# Fitting a minibinder to a greasy patch with a charged rim

How do you cover an oily patch of protein without stranding the charges around it? This site belongs to a DNA binding protein from an unclassified Bastillevirinae phage. Its helices present hydrophobic Phe36, Phe40, Ile71 and Val75, while Arg8, Glu33 and Glu44 add charge nearby.

The target sequence is: MENLYWNRLRKPPTYTKRQVESLKFLVDNFEIEDIFAMIFGTWEGNGNKELGKWTGDQFHSLNTVDRNDLIYTIVTGEYIVREETFEDYLKDRMAQLNALGEFNCAAEIESALEKYREFEREEAMAEAELADPYDEALL

The starting design, an 85-residue minibinder, is: SEEIDRIFELIRERAGPDWKNLTPEDFREIGKELADEVDKEDVIELAYYLGQEALEEDDKEEKKYLVVLLVIAVKILLVFRKREQ

Backbone model:
């Protein structure tokens, strides 16, 4: 793999406010070696502390964060905060429900999210069709 | 690069054969010691390499080892951050 230099040129990762709050809590309450054990799946302590499988209010927002982004931010301290969308909220909730083993509930949210995206695509197409140049010529 | 390879070997040597038993105090001591022997930017590059290798490694034992080396690299970087304050 020839990815040694890829991170010097990358932009800081973008997170939602809730993801940053969870990251700050993680960094404030654990040694770096424990944090990386959680990220890389080498945790051998008590409890299930694997990235992507967190259920608690303080950590579940990290279930939707890319591991490469998280490693970059821990190494460099660099990140950008963005506004949470409704889609971000649903993805976060789906990930938490899957971590709790509530697979039917998570699947229902997934179905609703796919339908929401379908409505968004249909609305965007309808708005584009309304931008007809001949409308400007109407009396 | 040759410098990144040198730093990699320094970290491996300092982790030693008993790397599974390193304590938080051990990591901090190694970080302080090695920070005087390396450049910050080269350690950042090594940290990214180690992180990528650890993500791709399928063998649990080798992954743990790569993570230990990555922790040492981060501890070196924390020393640089303190010195810059």
């Amino acid at each position: 793999m020839e990815n040694l230099y890829w991170n010097r040129l990358r932009k800081p990762p973008t997170y939602t406010k809730r993801q940053v709050e969870s990251l700050k809590f993680l960094v404030d309450n654990f040694e770096i070696e424990d944090i990386f054990a959680m990220i890389f799946g080498t945790w051998e302590g008590n409890g299930n502390k694997e990235l992507g499988k967190w259920t608690g209010d303080q950590f579940h927002s990290l279930n939707t964060v890319d591991r490469n982004d998280l490693i970059y931010t821990i190494v460099t301290g660099e990140y950008i905060v963005r506004e949470e969308t409704f889609e971000d909220y649903l993805k976060d909730r789906m990930a938490q429900l899957n971590a709790l083993g509530e697979f039917n509930c998570a699947a229902e949210i997934e179905s609703a999210l796919e339908k929401y995206r379908e409505f968004e695509r249909e609305e965007a197409m309808a708005e584009a069709e309304l931008a007809d140049p001949y409308d400007e010529a109407l009396l | 690069s040759e410098e990144i390879d040198r730093i990699f070997e320094l970290i491996r040597e300092r982790a030693g054969p008993d790397w599974k038993n390193l304590t938080p105090e051990d990591f901090r001591e190694i970080g302080k010691e090695l920070a005087d022997e390396v450049d910050k930017e080269d350690v950042i590059e090594l940290a990214y390499y180690l992180g990528q290798e650890a993500l791709e490694e399928d063998d649990k034992e080798e992954k743990k080892y790569l993570v230990v080396l990555l922790v040492i690299a981060v501890k070196i970087l924390l020393v640089f951050r303190k010195r810059e304050q």

The binder meets the site mainly with its third and fourth helices. Each candidate edits the template, meaning the best design so far, and is compared with it. Every structure and outcome here comes from computation, not experiment.

## Tyrosine 48 to arginine, glutamine 52 to leucine

Is this variant predicted to bind worse than the template? Yes, far worse.

In the template's third helix, Tyr48 lies against the target's Trp6, Asn7, Tyr72, Val75 and Thr76, and Gln52 meets Asn3. The variant has no reliable placement. A flexible, charged arginine may replace that ring poorly, though Leu52 could also be responsible.

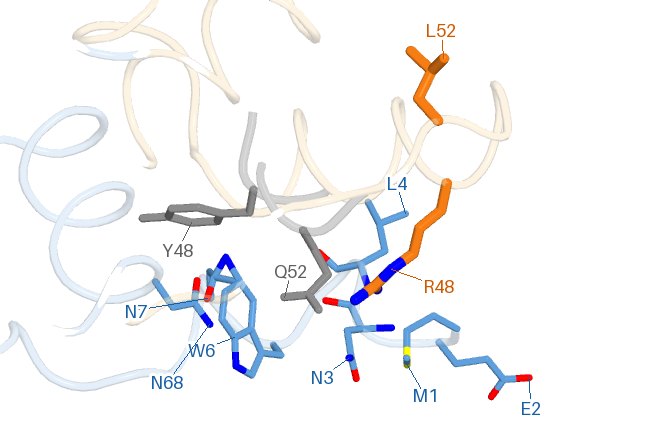
Arg48 and Leu52 overlaid on the earlier pose near target Asn3, Trp6 and Asn7, with old side chains gray, new ones orange and target residues blue. Dashes in these pictures mark polar contacts in a single prediction; only those that persist from model to model count as bonds in the text.

## Tyrosine 49 to leucine, arginine 81 to isoleucine

Should we expect these edits to boost binding? No, expect a decline.

Binder Tyr49 rests on the target's Leu4, while Leu49 finds no lasting partner. Arg81, on the fourth helix, hydrogen bonds to the backbone of target Val75. Isoleucine's side chain cannot do that and only grazes Val75 and Thr76. Three other packing contacts also disappear.

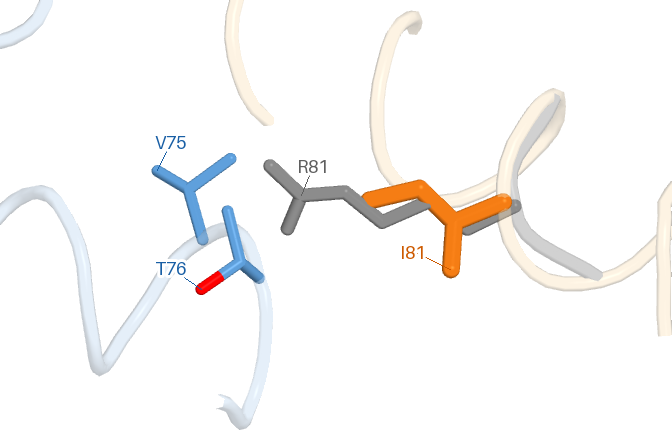
Arginine 81 to isoleucine beside target Val75 and Thr76, with the old binder overlaid on the new pose.

## Valine 67 to glycine, valine 74 to isoleucine

Does the modelled binder hold the target better with Gly67 and Ile74? Yes, better.

Both sit on the fourth helix. Val67 leans on the target's Phe36 and Phe40, whereas glycine just brushes Phe40. The longer Ile74 keeps target Phe36 and trades Ile32 for Val75. Binder Tyr48 also gains a hydrogen bond to target Arg10. Shifting bulk along the helix may seat it better, but neither edit is tested alone. Both enter the template.

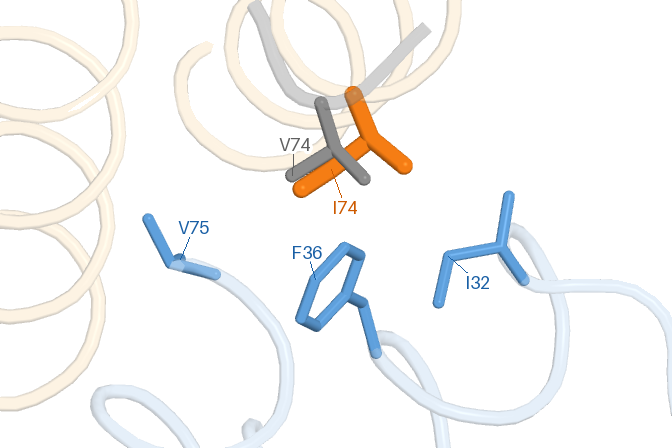
Valine 74 to isoleucine among target Ile32, Phe36 and Val75.

## Glutamate 61 to valine, leucine 70 to phenylalanine

Is this pair good or bad for predicted binding? Bad, by a wide margin.

Binder position 61 has no stable target contact either way. Phe70 keeps leucine's partners, the target's Phe36 and Phe40, and adds Ile71 and Val75. Meanwhile binder Ile74 loses Phe36, and the Arg10 hydrogen bond goes. These mixed changes do not explain so large a drop.

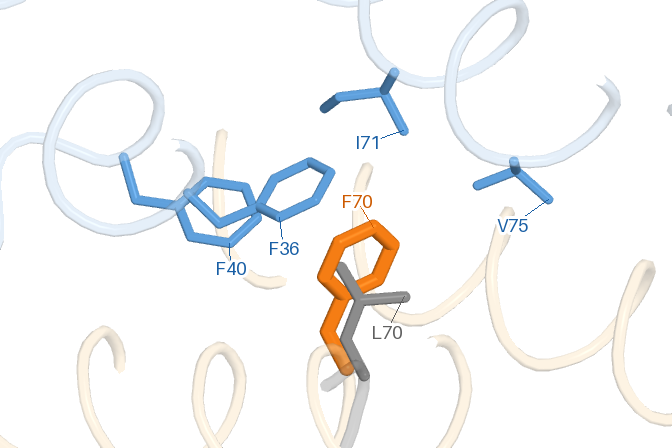
Leucine 70 to phenylalanine with target Phe36, Phe40, Ile71 and Val75.

## Leucine 55 to proline, leucine 70 to isoleucine

Would Pro55 and Ile70 make a stronger or a weaker candidate? Much weaker, the prediction says.

Binder Leu55 nestles among the target's Phe40, Arg67, Asn68 and Ile71, and Leu70 covers Phe36 and Phe40. No convincing complex emerges after the edits. Proline lacks the backbone hydrogen a helix needs, so it plausibly distorts the third helix.

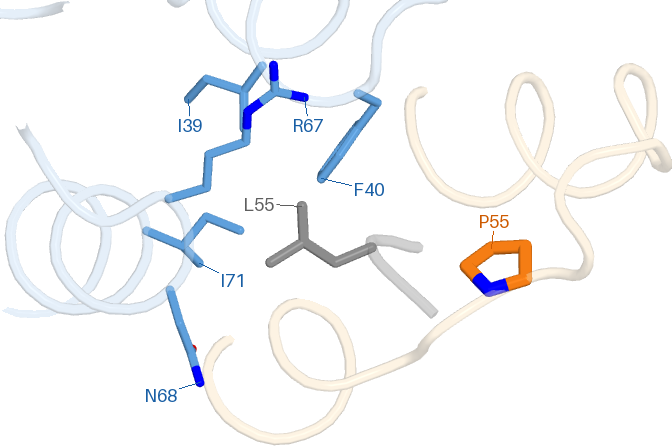
Leucine 55 to proline, overlaid on the earlier pose near target Phe40, Arg67 and Ile71.

## Alanine 47 to glutamate, leucine 55 to phenylalanine

Should we worry that these edits might wreck binding? Yes, it is predicted to worsen sharply.

The binder's small Ala47 sits against target Val75, an awkward place for a charge, and phenylalanine may overfill the space around Leu55. Either could explain why the variant finds no dependable pose.

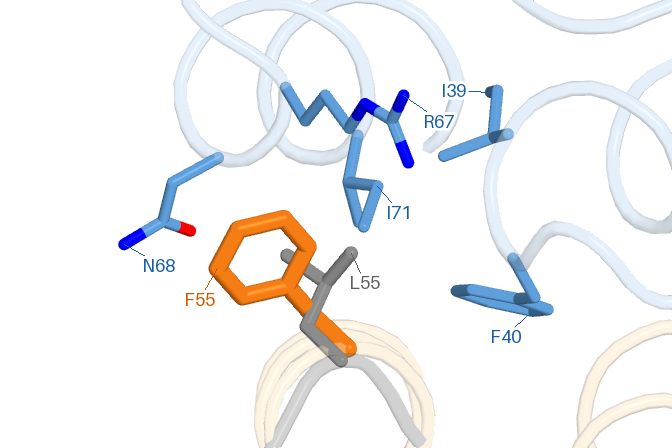
Leucine 55 to phenylalanine, overlaid on the earlier pose near target Phe40, Asn68 and Ile71.

## Lysine 60 to glutamine, lysine 63 to methionine

Is this variant expected to bind worse than the template? Yes, much worse.

Both fourth-helix lysines touch Thr42 in a target loop. Gln60 loses that contact, and Met63 moves onto target Phe40. The edits remove two positive charges facing an acidic target, which may outweigh the new hydrophobic packing.

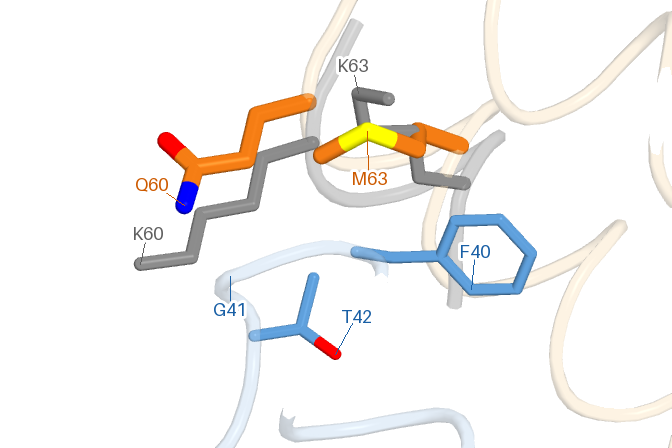
Lysine 60 to glutamine and lysine 63 to methionine beside target Phe40, Gly41 and Thr42.

## Leucine 46 to phenylalanine, glycine 51 to leucine

Should we expect a boost in binding from Phe46 and Leu51? No, expect a steep decline.

Binder Leu46 has no regular target partner, while Gly51 skims the target's Phe40 and Ile71. The variant cannot be placed with confidence. Glycine probably lets the third helix approach closely, leaving little room for leucine.

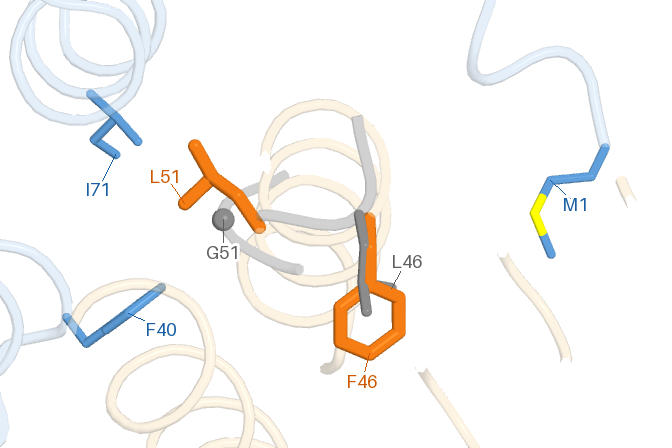
Glycine 51 to leucine and leucine 46 to phenylalanine with target Met1, Phe40 and Ile71.

## Leucine 55 to phenylalanine, leucine 77 to valine

Is the binder predicted to do better with Phe55 and Val77? No, far worse.

Binder Leu77 only grazes target Val75, so Leu55, with its broader packing, has more to lose. Again Phe55 appears in a variant with an uncertain pose, suggesting that a rigid ring fits badly here.

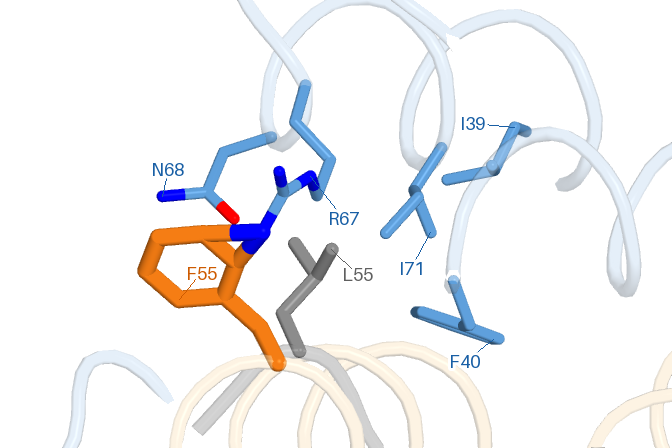
Leucine 55 to phenylalanine among target Ile39, Phe40, Arg67, Asn68 and Ile71.

## Tyrosine 48 to serine, lysine 63 to glutamate

Good or bad for computed binding: Ser48 with Glu63? Very bad.

Binder Tyr48 now packs against the target's Asn7, Asn68 and Tyr72, and hydrogen bonds to Arg10 and Asn68. Serine is probably too short to do the same, while Glu63 reverses a charge beside target Thr42. No trustworthy pose remains.

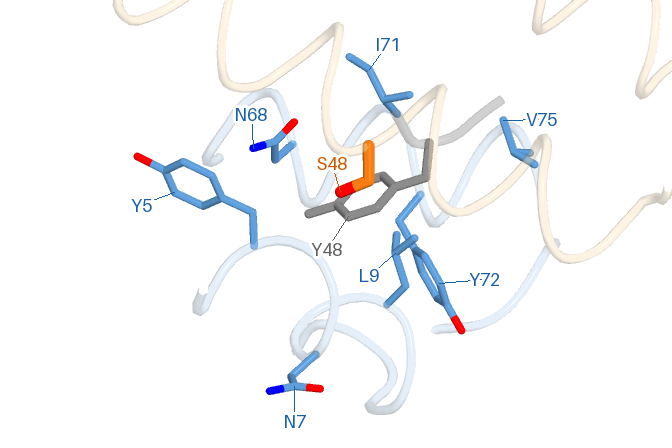
Tyrosine 48 to serine near target Asn7, Asn68 and Tyr72.

## Leucine 55 to methionine, leucine 70 to valine

Would this candidate be stronger or weaker in the prediction? Far weaker, it seems.

Binder Met55 keeps the target's Phe40, Arg67 and Ile71, swapping Asn68 for Ile39. Val70 still reaches Phe36 and Phe40. The contacts hardly account for the loss, though a floppier methionine and a shorter valine may fit less snugly.

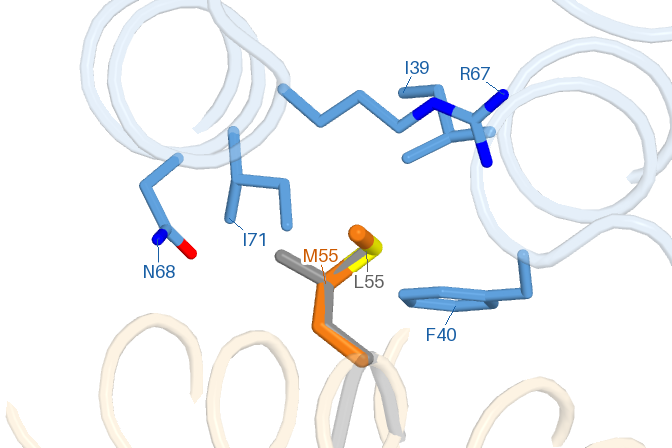
Leucine 55 to methionine with target Ile39, Phe40, Arg67, Asn68 and Ile71.

## Glutamate 45 to threonine, valine 71 to isoleucine

Is there reason to fear for binding with these edits? No, they are predicted to leave it about the same.

On the third helix, Glu45 only brushes the target's Leu4 and Arg8, and Thr45 hydrogen bonds to Arg8. Binder Ile71 rests on target Glu33 just as valine does. Both positions appear to have some slack, and the template stays.

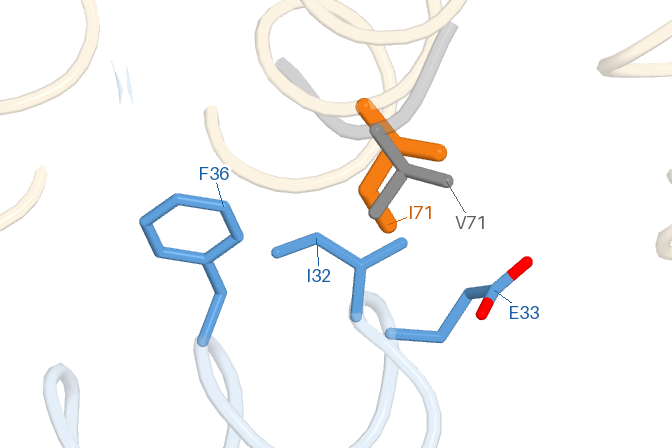
Valine 71 to isoleucine beside target Ile32, Glu33 and Phe36.

## Aspartate 5 to serine, lysine 60 to glutamine

Is this variant predicted to bind worse than the template? No, it is roughly equivalent.

Position 5, on the binder's first helix, has no steady contact before or after. Gln60 loosens lysine's contact with target Thr42 to a light touch on Gly41 and Thr42. Since Gln60 is tolerated here, Met63 becomes the likelier cause of the earlier drop. Neither edit is kept.

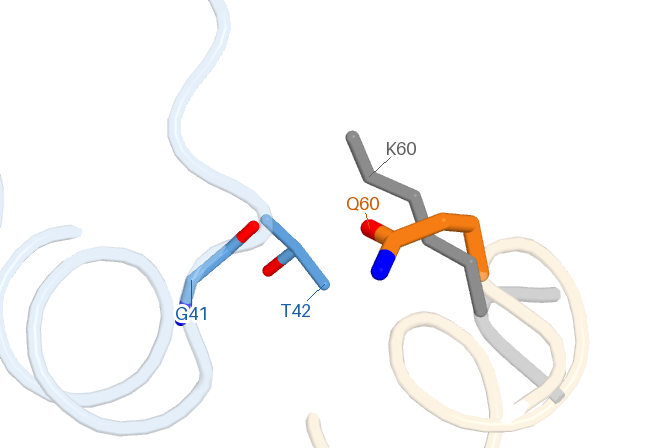
Lysine 60 to glutamine beside target Gly41 and Thr42.

## Alanine 47 to leucine, leucine 55 to phenylalanine

Should we expect Leu47 and Phe55 to improve binding? No, expect a large decline.

Both edits enlarge closely packed binder residues, Ala47 against target Val75 and Leu55 against Phe40 and its neighbours. The model settles on no clear pose. Phe55 has now fared badly with three different partners, which points to crowding and leaves Leu47's own effect unknown.

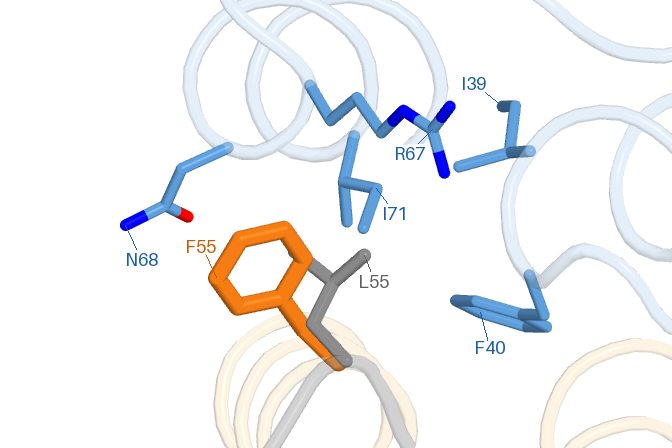
Leucine 55 to phenylalanine, overlaid on the earlier pose near target Ile39, Phe40 and Arg67.

## Valine 71 to alanine, isoleucine 74 to methionine

Does the modelled binder hold on better with Ala71 and Met74? No, about the same.

Binder Ala71 still touches target Glu33. Met74 keeps the target's Phe36 and Val75 and adds its Ile32 and Ile74, but the Arg10 hydrogen bond disappears. Gains and losses may cancel, and the template is unchanged.

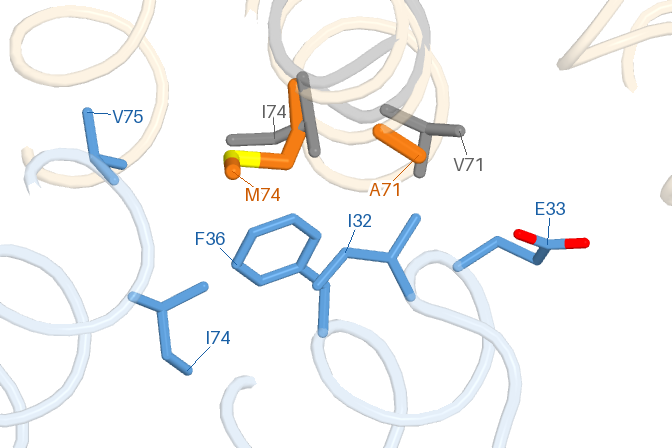
Isoleucine 74 to methionine and valine 71 to alanine with target Ile32, Glu33, Phe36, Ile74 and Val75.

## Proline 24 to arginine, isoleucine 44 to tyrosine

Are these edits good or bad for predicted binding? Decidedly bad.

Pro24, on the binder's second helix, skims target Glu33. Arg24 packs against Glu31 and Glu33 and forms a salt bridge with Asp34. On the third helix, Tyr44 presses on target Val75, which isoleucine only grazes. These added contacts do not explain the result. Perhaps tyrosine is too bulky, or the proline helps shape the binder.

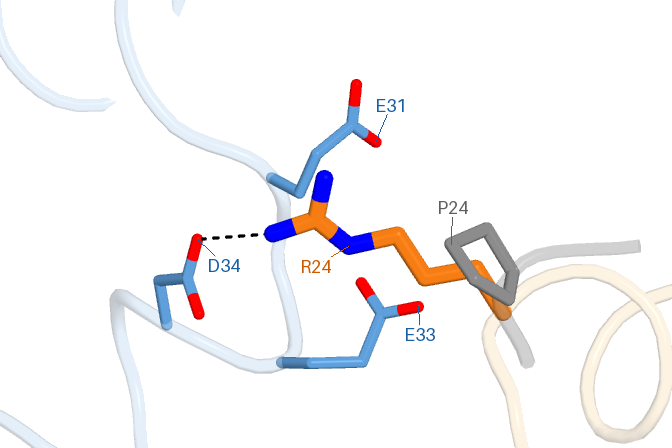
Proline 24 to arginine near target Glu31, Glu33 and Asp34.

## Leucine 70 to phenylalanine, valine 71 to threonine

Would Phe70 and Thr71 make a stronger or a weaker candidate? Stronger, the prediction says.

Binder Phe70 extends beyond the target's Phe36 and Phe40 to its Ile71, Ile74 and Val75. Thr71 keeps target Glu33 and adds Phe36, plausibly suiting that border with one hydroxyl and one methyl. Phe70 fared badly alongside Val61, so its partner seems to matter, and the credit here belongs to the pair. Both join the template.

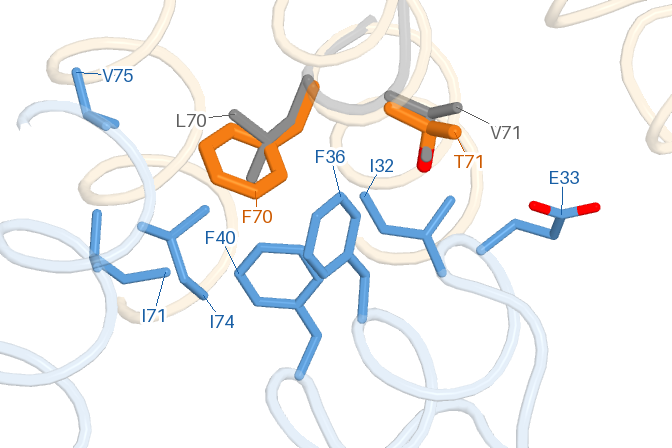
Leucine 70 to phenylalanine and valine 71 to threonine against target Glu33, Phe36, Phe40 and Val75.

## Isoleucine 44 to tryptophan, threonine 71 to isoleucine

Should we worry about binding with Trp44 and Ile71? Yes, it is predicted to fall a long way.

Binder Ile44 now packs on target Val75, and tryptophan adds Arg8, Tyr72 and Thr76. Binder Ile71 keeps threonine's partners. Elsewhere, the binder's Ala47, Leu55 and Lys64 lose the target's Val75, Asn68 and Glu44, respectively. The big ring may lever the binder away, although losing threonine could contribute.

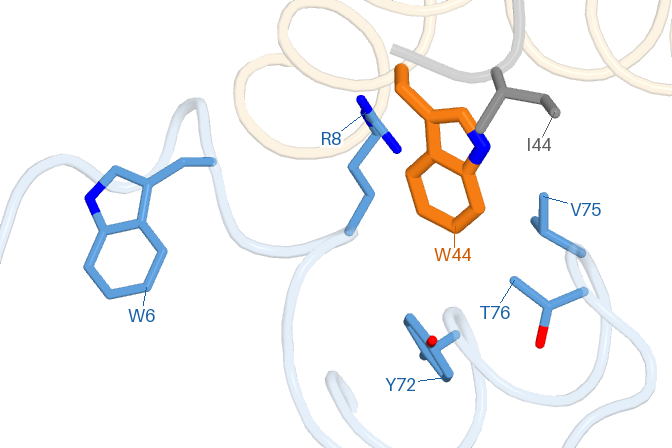
Isoleucine 44 to tryptophan among target Trp6, Arg8, Tyr72, Val75 and Thr76.

## What this target wants

The best design carries valine 67 to glycine, leucine 70 to phenylalanine, valine 71 to threonine and valine 74 to isoleucine. It is predicted to bind far better than the start, with a confidently modelled interface.

Its sequence is: SEEIDRIFELIRERAGPDWKNLTPEDFREIGKELADEVDKEDVIELAYYLGQEALEEDDKEEKKYLGVLFTIAIKILLVFRKREQ

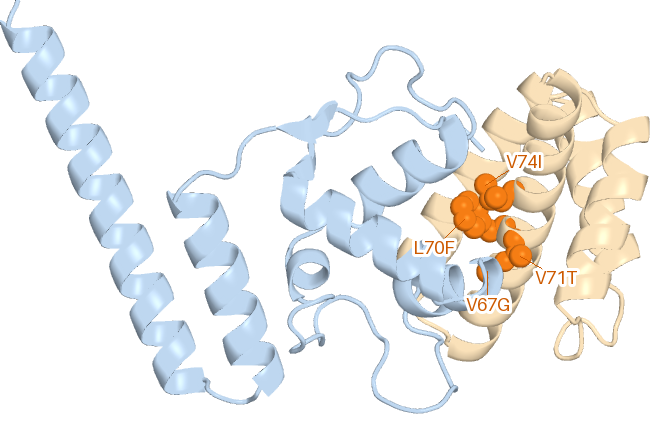
The final complex, with the target pale blue, the binder pale orange and side chains that differ from the start as orange spheres.

The predictions favor a fourth helix that covers the target's Phe36, Phe40 and Val75 with an aromatic Phe70 and an aliphatic residue at 74, accompanied by a tiny Gly67 and a modest, polar Thr71. On the third helix, they favor tyrosines at 48 and 49, leucine at 55, and small residues at 47 and 51 where the surfaces come close.

At the rim, the favored design keeps Lys63, which hydrogen bonds to the backbone of target Phe40, and salt bridges from binder Glu41 to target Arg8 and binder Lys64 to target Glu44. Binder positions 5, 45 and 60 look more forgiving.

Since edits come in pairs, blame is an inference, but the predictions discourage large rings at binder position 44, added bulk at 47 or 51, and replacing Tyr48, Leu55 or Lys63. Extra contacts alone do not make a better design here.